One aspartate gives this site its character: it sits in a target loop beside a mostly nonpolar helix, where the binder's third helix reaches it with polar side chains. The target is a FAS1-like dehydratase domain-containing protein from Paraburkholderia, and the chain shown may be one domain of it. Nearby, a target strand runs alongside the binder's first strand, and a nonpolar pocket receives a binder phenylalanine.

Target sequence: MNAPPRIVRIGETFSATLGLSADSVKSFATLVNDLNPLHHDEAYAAQSRFGGLIASGTQPTAHFMALLATHFSTYAQPLGLEFDIKLKKAAHANDTLTITWHVRDAYWKPSLNGDLTRLEGTVVNQRGELALIGTSTILVMPKPEASVETPAGADAGTGTL
Starting binder sequence: DDDDDDDDELSKKIRVDEDSLANAEDTDDVLVTVTFTASDDDDDDTATLTEEVTYPLKELQGGRFFIPTFKKFSQFQNQFEDAW

Structure prediction before any mutation:
Amino acid sequence: MNAPPRIVRIGETFSATLGLSADSVKSFATLVNDLNPLHHDEAYAAQSRFGGLIASGTQPTAHFMALLATHFSTYAQPLGLEFDIKLKKAAHANDTLTITWHVRDAYWKPSLNGDLTRLEGTVVNQRGELALIGTSTILVMPKPEASVETPAGADAGTGTL
Amino acid sequence: DDDDDDDDELSKKIRVDEDSLANAEDTDDVLVTVTFTASDDDDDDTATLTEEVTYPLKELQGGRFFIPTFKKFSQFQNQFEDAW
Repeated sequence: MNAPPRIVRIGETFSATLGLSADSVKSFATLVNDLNPLHHDEAYAAQSRFGGLIASGTQPTAHFMALLATHFSTYAQPLGLEFDIKLKKAAHANDTLTITWHVRDAYWKPSLNGDLTRLEGTVVNQRGELALIGTSTILVMPKPEASVETPAGADAGTGTL
Repeated sequence: DDDDDDDDELSKKIRVDEDSLANAEDTDDVLVTVTFTASDDDDDDTATLTEEVTYPLKELQGGRFFIPTFKKFSQFQNQFEDAW
């Protein structure tokens, strides 16, 4: 029997959108040392089966994973423990991607001082096509005390929830 | 079979070992397993690369190890035709 979660809400859903500029596609592929001309050379990519510049598969993966940290860090201290990610369709330069995550389960794990949280998520393009699907396990820990630059600390008793 | 753009499948699995994480202090090593899988739709031809590495707990919290794993994933996928 698992203890109920203390921080995370089971059933929580969050999402974000992002546009993939051609410049960001080239820059990200360079960053991860993906030199495939499909991510760098627009003329080459136009002649391929994709018909245009496409992002490295690592780029939507990175944004997919990053949204978890961005979301949970607003009210907790997240640590990514597990990711299982499947690439389904190439993302094109100038696509708008929608990333969505759902909290499917969570329980308090005393030995890890946090909610062990299981999530399922997708990345979908502007045409509703599935680019990526995956699951994740995130350890969601209580936030440390607010810094002194926080106004007056008048709500110091609410700094960690 | 439909004319679908996702004929090939690439997957990436990253797993931090919970037992090594339990009671770990910031300088303690935590085991991380990274698995890359690639398959095509022609055959039951699946290639898998699994690596086990350790990182100090504080480095996992910084997220820095993901950049090296993305570089390794790119190298792995470049072994396959039509990979992206």

The aspartate is the target's Asp34, touched at the start by the binder's Ser74 and Gln77. The strand is the target's Leu81 to Leu87, which trades backbone hydrogen bonds with binder residues 10, 12, 14 and 16. The pocket, formed by the target's Val32, Thr58, Thr61, Ala62 and Met65, holds the binder's Phe70.

Every structure here is computed, and so is every outcome: each reflects how a structure prediction model rates the variant's interface, not a laboratory measurement. Each mutant is compared with the parent, the best design so far, which at first is the starting design.

## Mutant 1: E18R + I67L

Problem: Glu18 opens the binder's first helix, and Ile67 lies in its third. What happens when the acid becomes a base and isoleucine becomes leucine?

Solution: The mutant outperforms the parent in silico by a plain margin and becomes the new parent. Glu18 pairs with the target's Lys109; Arg18 instead forms a salt bridge with the target's Glu82. Position 67 has no steady target contact either way. Elsewhere, the binder's Ile14 now packs against the target's Met65 and Phe83. Arginine's positive charge suits Glu82, which may help, but the two substitutions are not separated.

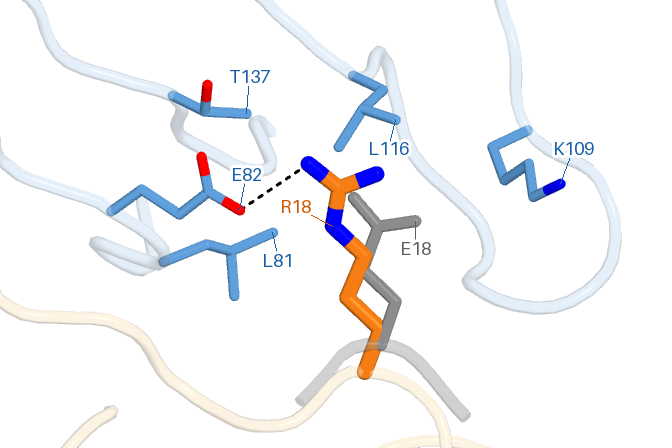
Close-up of E18R, with the old side chain gray, the new one orange and target residues including Glu82 and Lys109 blue. Only one of the repeated predictions is pictured each time, with dashes for its possible hydrogen bonds; the text goes by what most predictions agree on, which may be fewer bonds.

## Mutant 2: L10E + L60R + F65L

Problem: Leu10 is in the binder's first strand, Leu60 in its second helix and Phe65 in its third. Can the first two carry charge while the third gets smaller?

Solution: No; the triple is predicted to be severely damaging, and the parent stays. In the parent, Leu10 packs on the target's Leu87 and shares a backbone hydrogen bond with it, while Leu60 and Phe65 only graze the target, near Leu79 and Gly80. The model finds no dependable placement for the mutant, so its new contacts cannot be read. Charge beside nonpolar leucines is a plausible cause, but blame cannot be divided among the three.

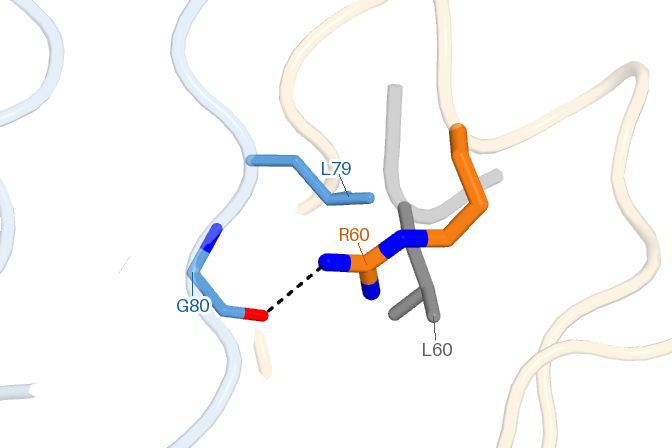
Close-up of L60R, with the target's Leu79 and Gly80.

## Mutant 3: D6N + K13I + L21A

Problem: Asp6 is in the binder's leading loop, Lys13 in the first strand and Leu21 in the first helix. Does the interface survive losing two charges and trimming a leucine?

Solution: The modelled interface deteriorates badly, so the parent is kept. There, Lys13 has a salt bridge with the target's Asp84, and Leu21 packs on the target's Leu79 and Leu112; Asp6 has no steady contact. The mutant's pose is too uncertain to interpret. Losing the charge pair or the leucine's bulk could each contribute, and this trial cannot say which.

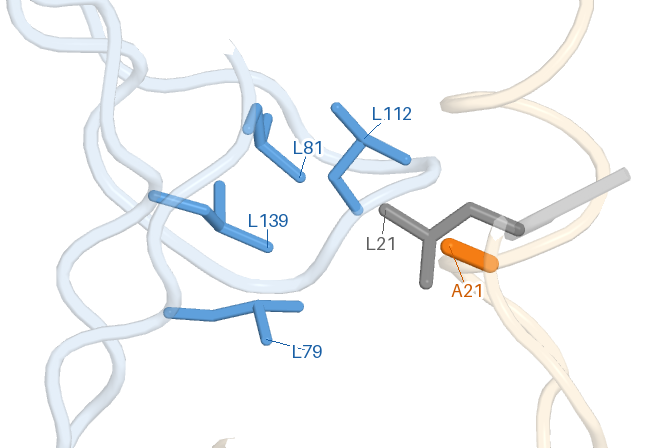
Close-up of L21A, with target residues including Leu79, Leu81 and Leu112.

## Mutant 4: D6F

Problem: Position 6 is in the same loop, with no steady target contact in the parent. What does a large aromatic do there?

Solution: The substitution is predicted to be tolerated, with essentially no change, and the parent is not replaced. Phe6 does find partners: it packs on the target's Phe50, Lys88, Lys89 and Ala90, and its backbone hydrogen-bonds with Lys88. The contacts don't explain why these additions bring no predicted gain.

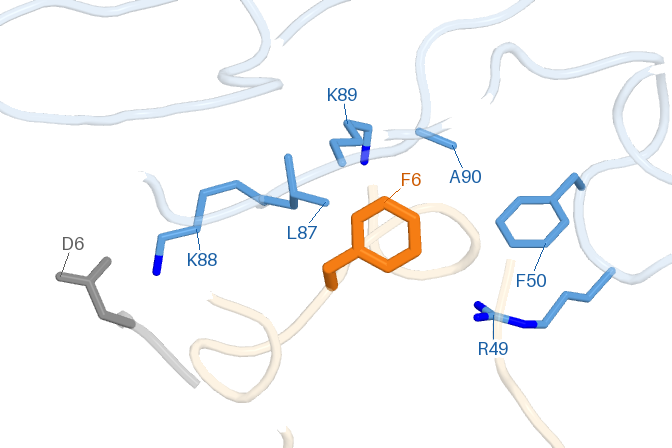
Close-up of D6F, with the old binder laid onto the new pose and the target's Phe50, Lys88, Lys89 and Ala90 among the residues drawn.

## Mutant 5: K12L

Problem: Lys12 lies in the middle of the binder's first strand. How does a nonpolar side chain compare with a charged one?

Solution: By a large margin, the mutant is predicted to bind more tightly, and it becomes the parent. The backbone hydrogen bond between position 12 and the target's Ile85 is the same before and after. The binder's Asn78 also gains a hydrogen bond to the target's Asn36. Leucine probably suits the nonpolar surroundings near Ile85 better than a charged lysine, though the listed contacts alone don't account for so large a change.

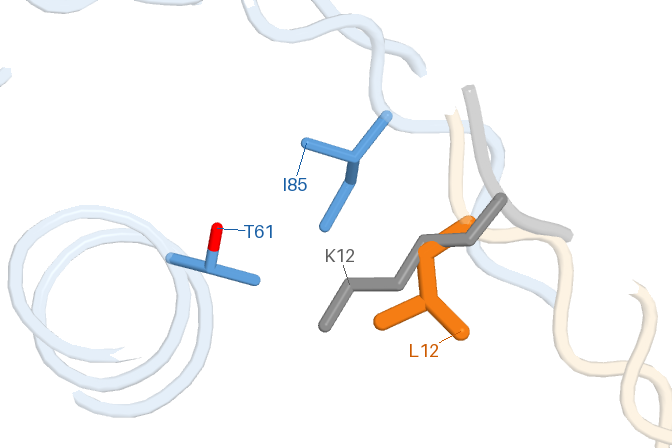
Close-up of K12L, with the target's Thr61 and Ile85.

## Mutant 6: W84F

Problem: Trp84 is the binder's last residue, in a loop. Is a smaller aromatic enough?

Solution: The swap leaves the prediction about level, and the parent remains. Trp84 packs on the target's Phe50, Leu87, Lys88, Lys89 and Ala90, with a backbone hydrogen bond to Gly57. Phe84 keeps all the packing except that on Lys88, but loses the hydrogen bond. Its remaining aromatic, nonpolar surface may be sufficient.

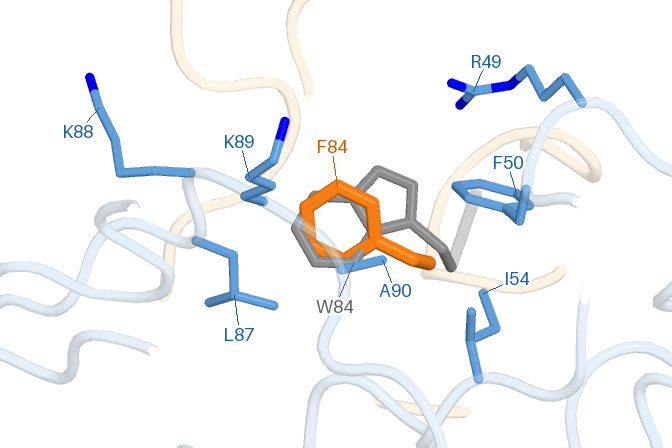
Close-up of W84F, with target residues including Phe50, Leu87, Lys89 and Ala90.

## Mutant 7: L21E

Problem: Leu21 of the first helix is now changed by itself. Can this position carry a negative charge?

Solution: The modelled interaction gets much weaker, so the substitution is dropped. Leu21 packs on the target's Leu79; Glu21 merely comes near the target's Ser111. The binder's Arg18 also loses its salt bridge with the target's Glu82, and Ser74 and Asn78 each lose a hydrogen bond. New salt bridges from the binder's Asp8 to the target's Lys86 and Lys88 don't compensate. A charged side chain is likely a poor replacement for leucine beside Leu79.

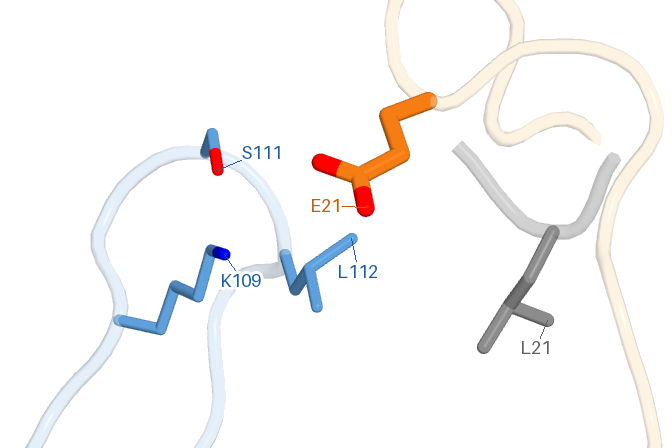
Close-up of L21E, with the old binder laid onto the new pose and the target's Lys109, Ser111 and Leu112.

## Mutant 8: L12N + V16W + K71I

Problem: Leu12 and Val16 share the binder's first strand, and Lys71 is in its third helix. What follows from a polar residue, a bulky aromatic and a lost charge together?

Solution: The mutant greatly underperforms the parent in silico, and the parent stands. There, Leu12 and Val16 make backbone hydrogen bonds with the target's Ile85 and Leu81, Val16 also packs on Leu81, and Lys71 packs on the target's Val32. No trustworthy pose emerges for the mutant. Polar asparagine in place of leucine may hurt, but the other two changes are equally open to suspicion.

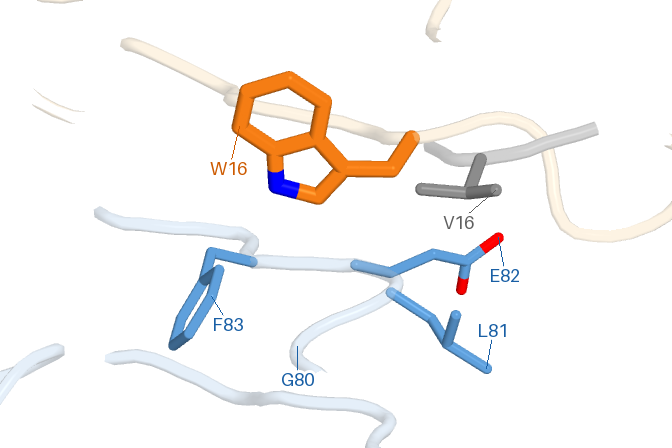
Close-up of V16W, with the target's Gly80, Leu81, Glu82 and Phe83.

## Mutant 9: I14M + L67I + K71Y

Problem: Ile14 is in the first strand; Leu67 and Lys71 are in the third helix. Do these three new shapes fit, one of them a return to the starting isoleucine?

Solution: The trio is predicted to bind more weakly, and the parent is retained. Met14 keeps both the backbone hydrogen bond and the packing with the target's Phe83. Leu67 packs on the target's Leu31, whereas Ile67 hardly reaches it. Lys71 packs on the target's Val32; Tyr71 moves to Asn33, packing and hydrogen-bonding there. The reduced nonpolar contact at Leu31 may matter, but the effects are not separated.

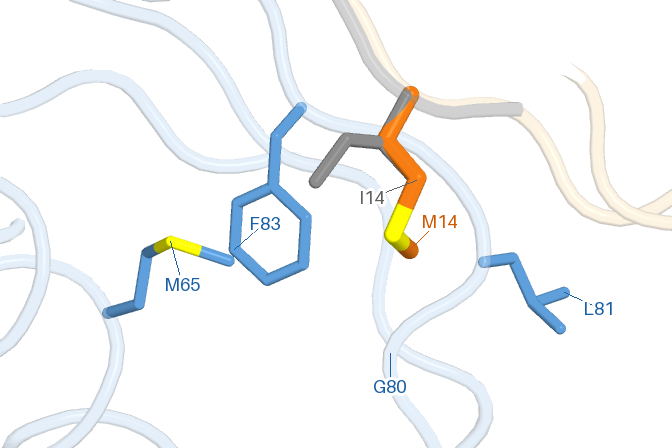
Close-up of I14M, with the target's Met65, Gly80, Leu81 and Phe83.

## Mutant 10: D5N

Problem: Asp5 belongs to the binder's acidic leading loop. Does removing its charge matter?

Solution: Hardly at all: the substitution is predicted to be tolerated, and the parent is unchanged. Neither Asp5 nor Asn5 has a steady target contact, which fits the flat result.

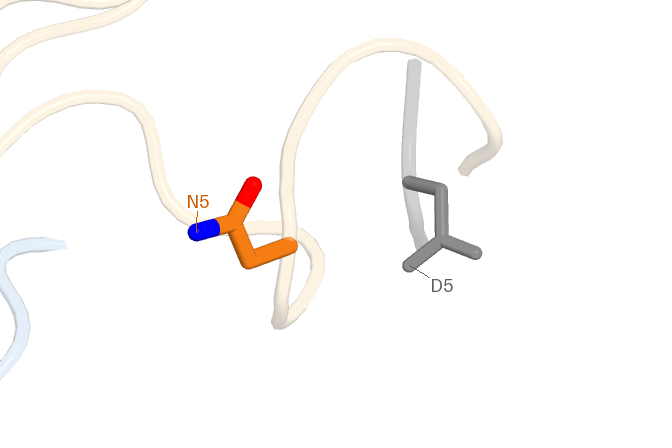
Close-up of D5N, with the old binder laid onto the new pose and no target residue close enough to be drawn.

## Mutant 11: L12V + S74Q

Problem: Position 12 of the first strand gets a smaller nonpolar residue, and position 74 of the third helix a longer polar one. Is either size critical?

Solution: Together they are predicted to be damaging, to a plain degree, and are not carried forward. Val12 keeps the backbone hydrogen bond with the target's Ile85. Ser74 bonds to the backbone of the target's Val32 and packs on Asp34; Gln74 hydrogen-bonds to Asp34 and packs on it and Thr58. Meanwhile the binder's Phe70 loses its packing on the target's Val32 and Thr61. That smaller nonpolar contact may contribute, but neither substitution can be singled out.

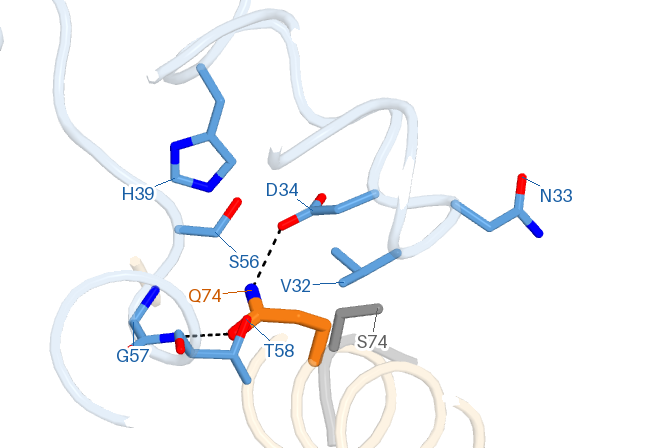
Close-up of S74Q, with target residues including Val32, Asp34 and Thr58.

## Mutant 12: D82A

Problem: Asp82 is in the binder's closing loop. Is its acidic side chain needed?

Solution: Apparently not; the prediction stays about the same, and so does the parent. Asp82 makes a hydrogen bond to the target's Arg49 through its backbone, while Ala82 only skims that residue. The binder's Ser74 also loses its bond to the backbone of the target's Val32. Since the parent's contact doesn't use the acidic side chain, its removal may cost little.

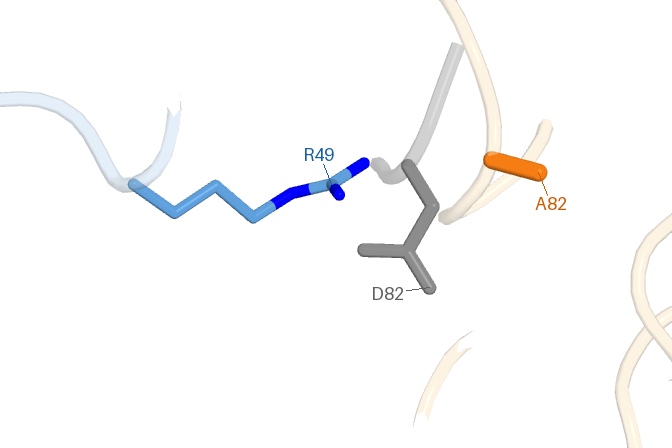
Close-up of D82A, with the target's Arg49.

## Mutant 13: F70Y + S74V + W84F

Problem: Phe70 and Ser74 are in the third helix, and Trp84 ends the chain. How does the interface take a hydroxyl added, a hydroxyl removed and a smaller aromatic?

Solution: The combination is tolerated in the model, with no clear change, and the parent is kept. Tyr70 retains the packing of Phe70 on the target's Val32, Thr58, Ala62 and Met65, but not on Thr61. Val74 packs on Val32 and Asp34 without the serine's hydrogen bond. Phe84 keeps the backbone bond to the target's Gly57 and packs on Leu87 and Ala90. Much of the nonpolar contact survives, which may explain the level result, though opposing effects could be hidden.

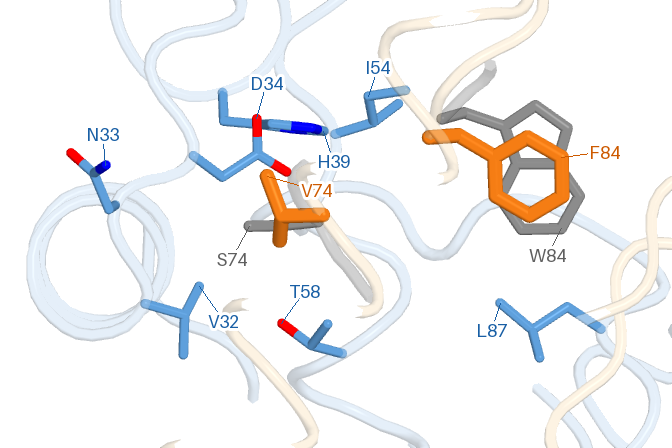
Close-up of W84F and S74V, with target residues including Val32, Asp34, Thr58 and Leu87.

## Mutant 14: L10M + Q61M + G62S

Problem: Leu10 is in the first strand; Gln61 and Gly62 are at the second helix. What do two methionines and a serine do?

Solution: The modelled interface improves plainly, and this mutant becomes the parent. Met10 repeats both the packing and the backbone hydrogen bond of Leu10 with the target's Leu87. Gln61 only brushes the target, whereas Met61 packs on its Gln77, Leu79 and Met141. Position 62 has no steady contact before or after. The added nonpolar contact at 61 is a likely contributor, but the gain belongs to the trio.

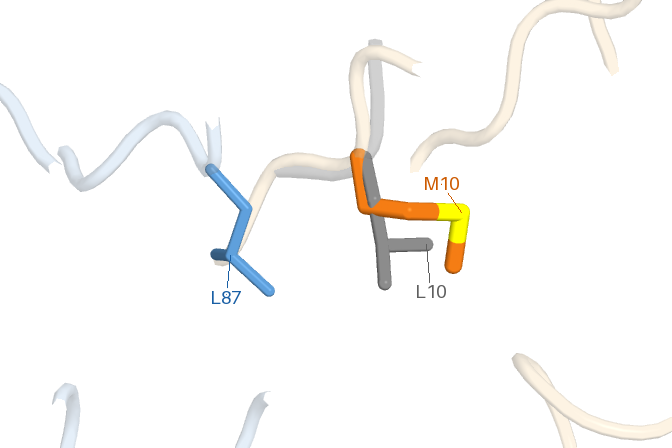
Close-up of L10M, with the target's Leu87.

## Mutant 15: F70Y

Problem: Phe70 of the third helix is now changed alone. Does the pocket accept tyrosine?

Solution: The mutant is predicted to bind more weakly, by a plain margin, and the parent holds. Phe70 packs on the target's Val32, Thr58, Thr61, Ala62 and Met65; Tyr70 loses the two threonines. The added polar hydroxyl may suit this largely nonpolar pocket less well, although the same substitution is tolerated within the earlier triple, on a different parent.

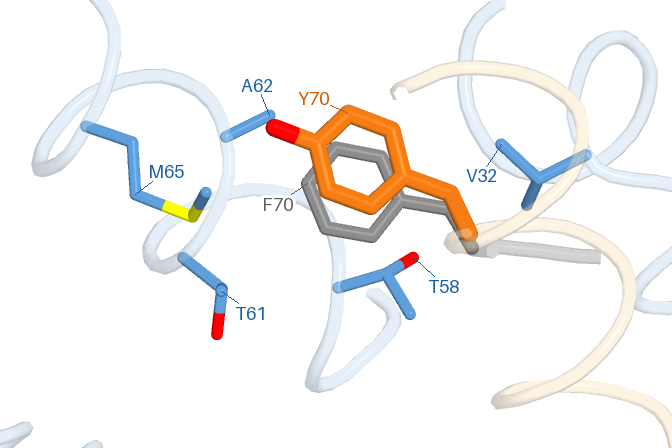
Close-up of F70Y, with the target's Val32, Thr58, Thr61, Ala62 and Met65.

## Mutant 16: L12A + A22N

Problem: Leu12 of the first strand shrinks to alanine, while Ala22 of the first helix becomes polar. Can the interface afford both?

Solution: The pair is predicted to be highly damaging, so the parent continues. Ala12 still makes the backbone hydrogen bond with the target's Ile85. Position 22 makes only marginal contact, near the target's Leu112 as alanine and Lys109 as asparagine. The binder's Leu21 loses its packing on the target's Leu79. Reduced nonpolar bulk at 12 is one possible cause, not an isolated one.

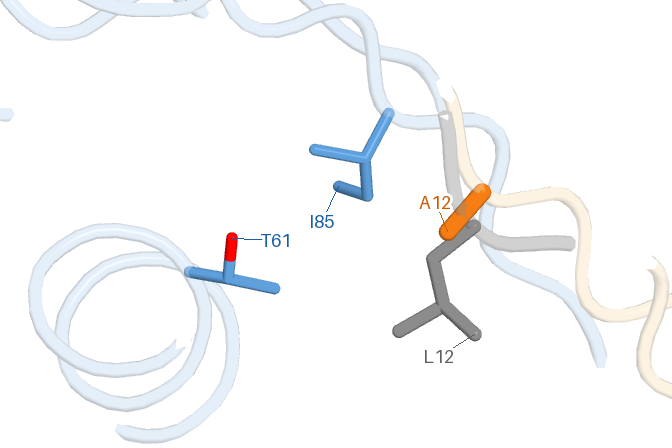
Close-up of L12A, with the target's Thr61 and Ile85.

## Mutant 17: A22V + F70H + F73Y

Problem: Ala22 is in the first helix, Phe70 and Phe73 in the third. Do a larger nonpolar residue and two more polar rings fit?

Solution: The modelled interaction becomes far weaker, and the parent is left in place. Its Phe70 fills the nonpolar pocket, and its Phe73 packs on the target's Thr58 and Leu87. The mutant has no reliable predicted pose to compare. Added polarity at the two phenylalanines may be unfavorable, but the three changes remain entangled.

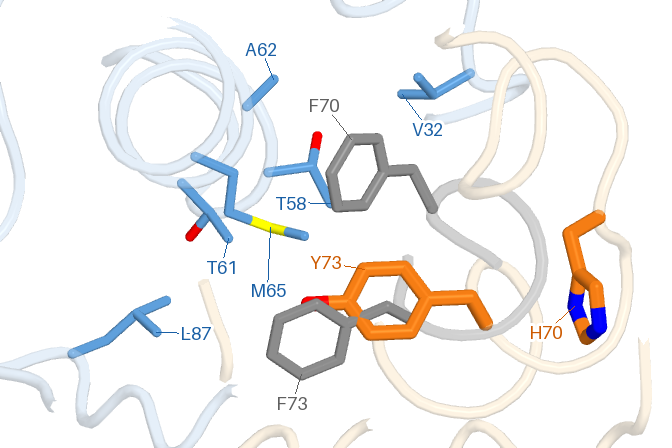
Close-up of F70H and F73Y, with the variant laid onto the earlier design's pose and target residues including Val32, Thr58, Met65 and Leu87.

## Mutant 18: M10L + S11W

Problem: Met10 and Ser11 are neighbors in the first strand. What if leucine returns at 10 and a large aromatic enters at 11?

Solution: The mutant underperforms the parent in silico by a plain margin and is set aside. Leu10 keeps both contacts with the target's Leu87, and Trp11 packs on the target's Lys86 just as Ser11 does. The one listed loss is the binder's Trp84 packing on the target's Ile54. These contacts don't clearly explain the result.

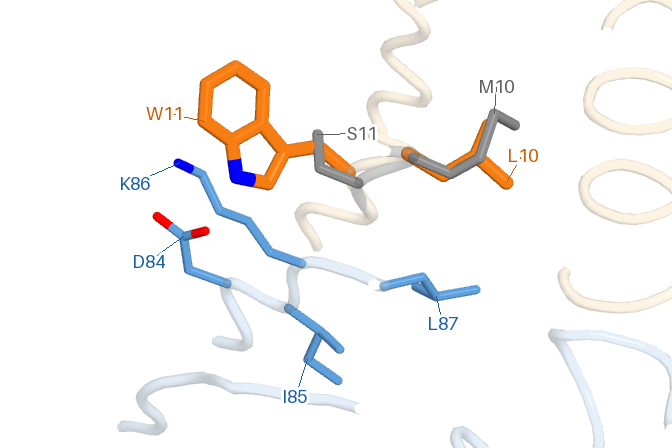
Close-up of M10L and S11W, with the target's Asp84, Ile85, Lys86 and Leu87.

## The final design

The best design is the parent set by mutant 14. It carries E18R + I67L + K12L + L10M + Q61M + G62S and is predicted to be far better than the start.

Final binder sequence: DDDDDDDDEMSLKIRVDRDSLANAEDTDDVLVTVTFTASDDDDDDTATLTEEVTYPLKELMSGRFFLPTFKKFSQFQNQFEDAW

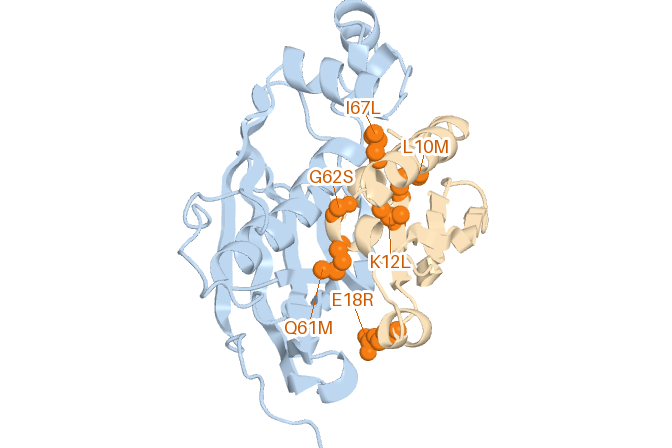
The whole final complex, with the target pale blue, the binder pale orange and the side chains that differ from the start shown as orange spheres.

## What this target wants from a binder

The predictions favor a first strand that pairs its backbone with the target's Leu81 to Leu87 and carries nonpolar side chains at key points. Position 12 gives the clearest lesson: leucine is far better than lysine. Valine, alanine and asparagine all appear there in poorer mutants, but always with companions. At position 10, leucine and methionine make the same contacts, while glutamate appears only in a failed triple.

In the helices, position 21 needs a nonpolar side chain against the target's Leu79; glutamate alone is strongly damaging. Position 70 favors phenylalanine in the pocket, with tyrosine worse alone yet tolerated in one combination. Methionine at 61 adds nonpolar contact, though its benefit is shared with two other changes. Near Asp34, polar partners at 74 and 78 fit the chemistry, but their individual value is untested.

Charge belongs where the target offers its opposite: Arg18 faces Glu82, and Lys13 faces Asp84. Neither effect is isolated. At the chain's end, position 84 wants an aromatic, and either tryptophan or phenylalanine serves. Positions 5, 6 and 82 tolerate the single changes tried, so they offer freedom rather than clear gains. Above all, the predictions advise against placing charge on the nonpolar face around Leu79, or assuming that an intact backbone hydrogen bond makes the side chain unimportant.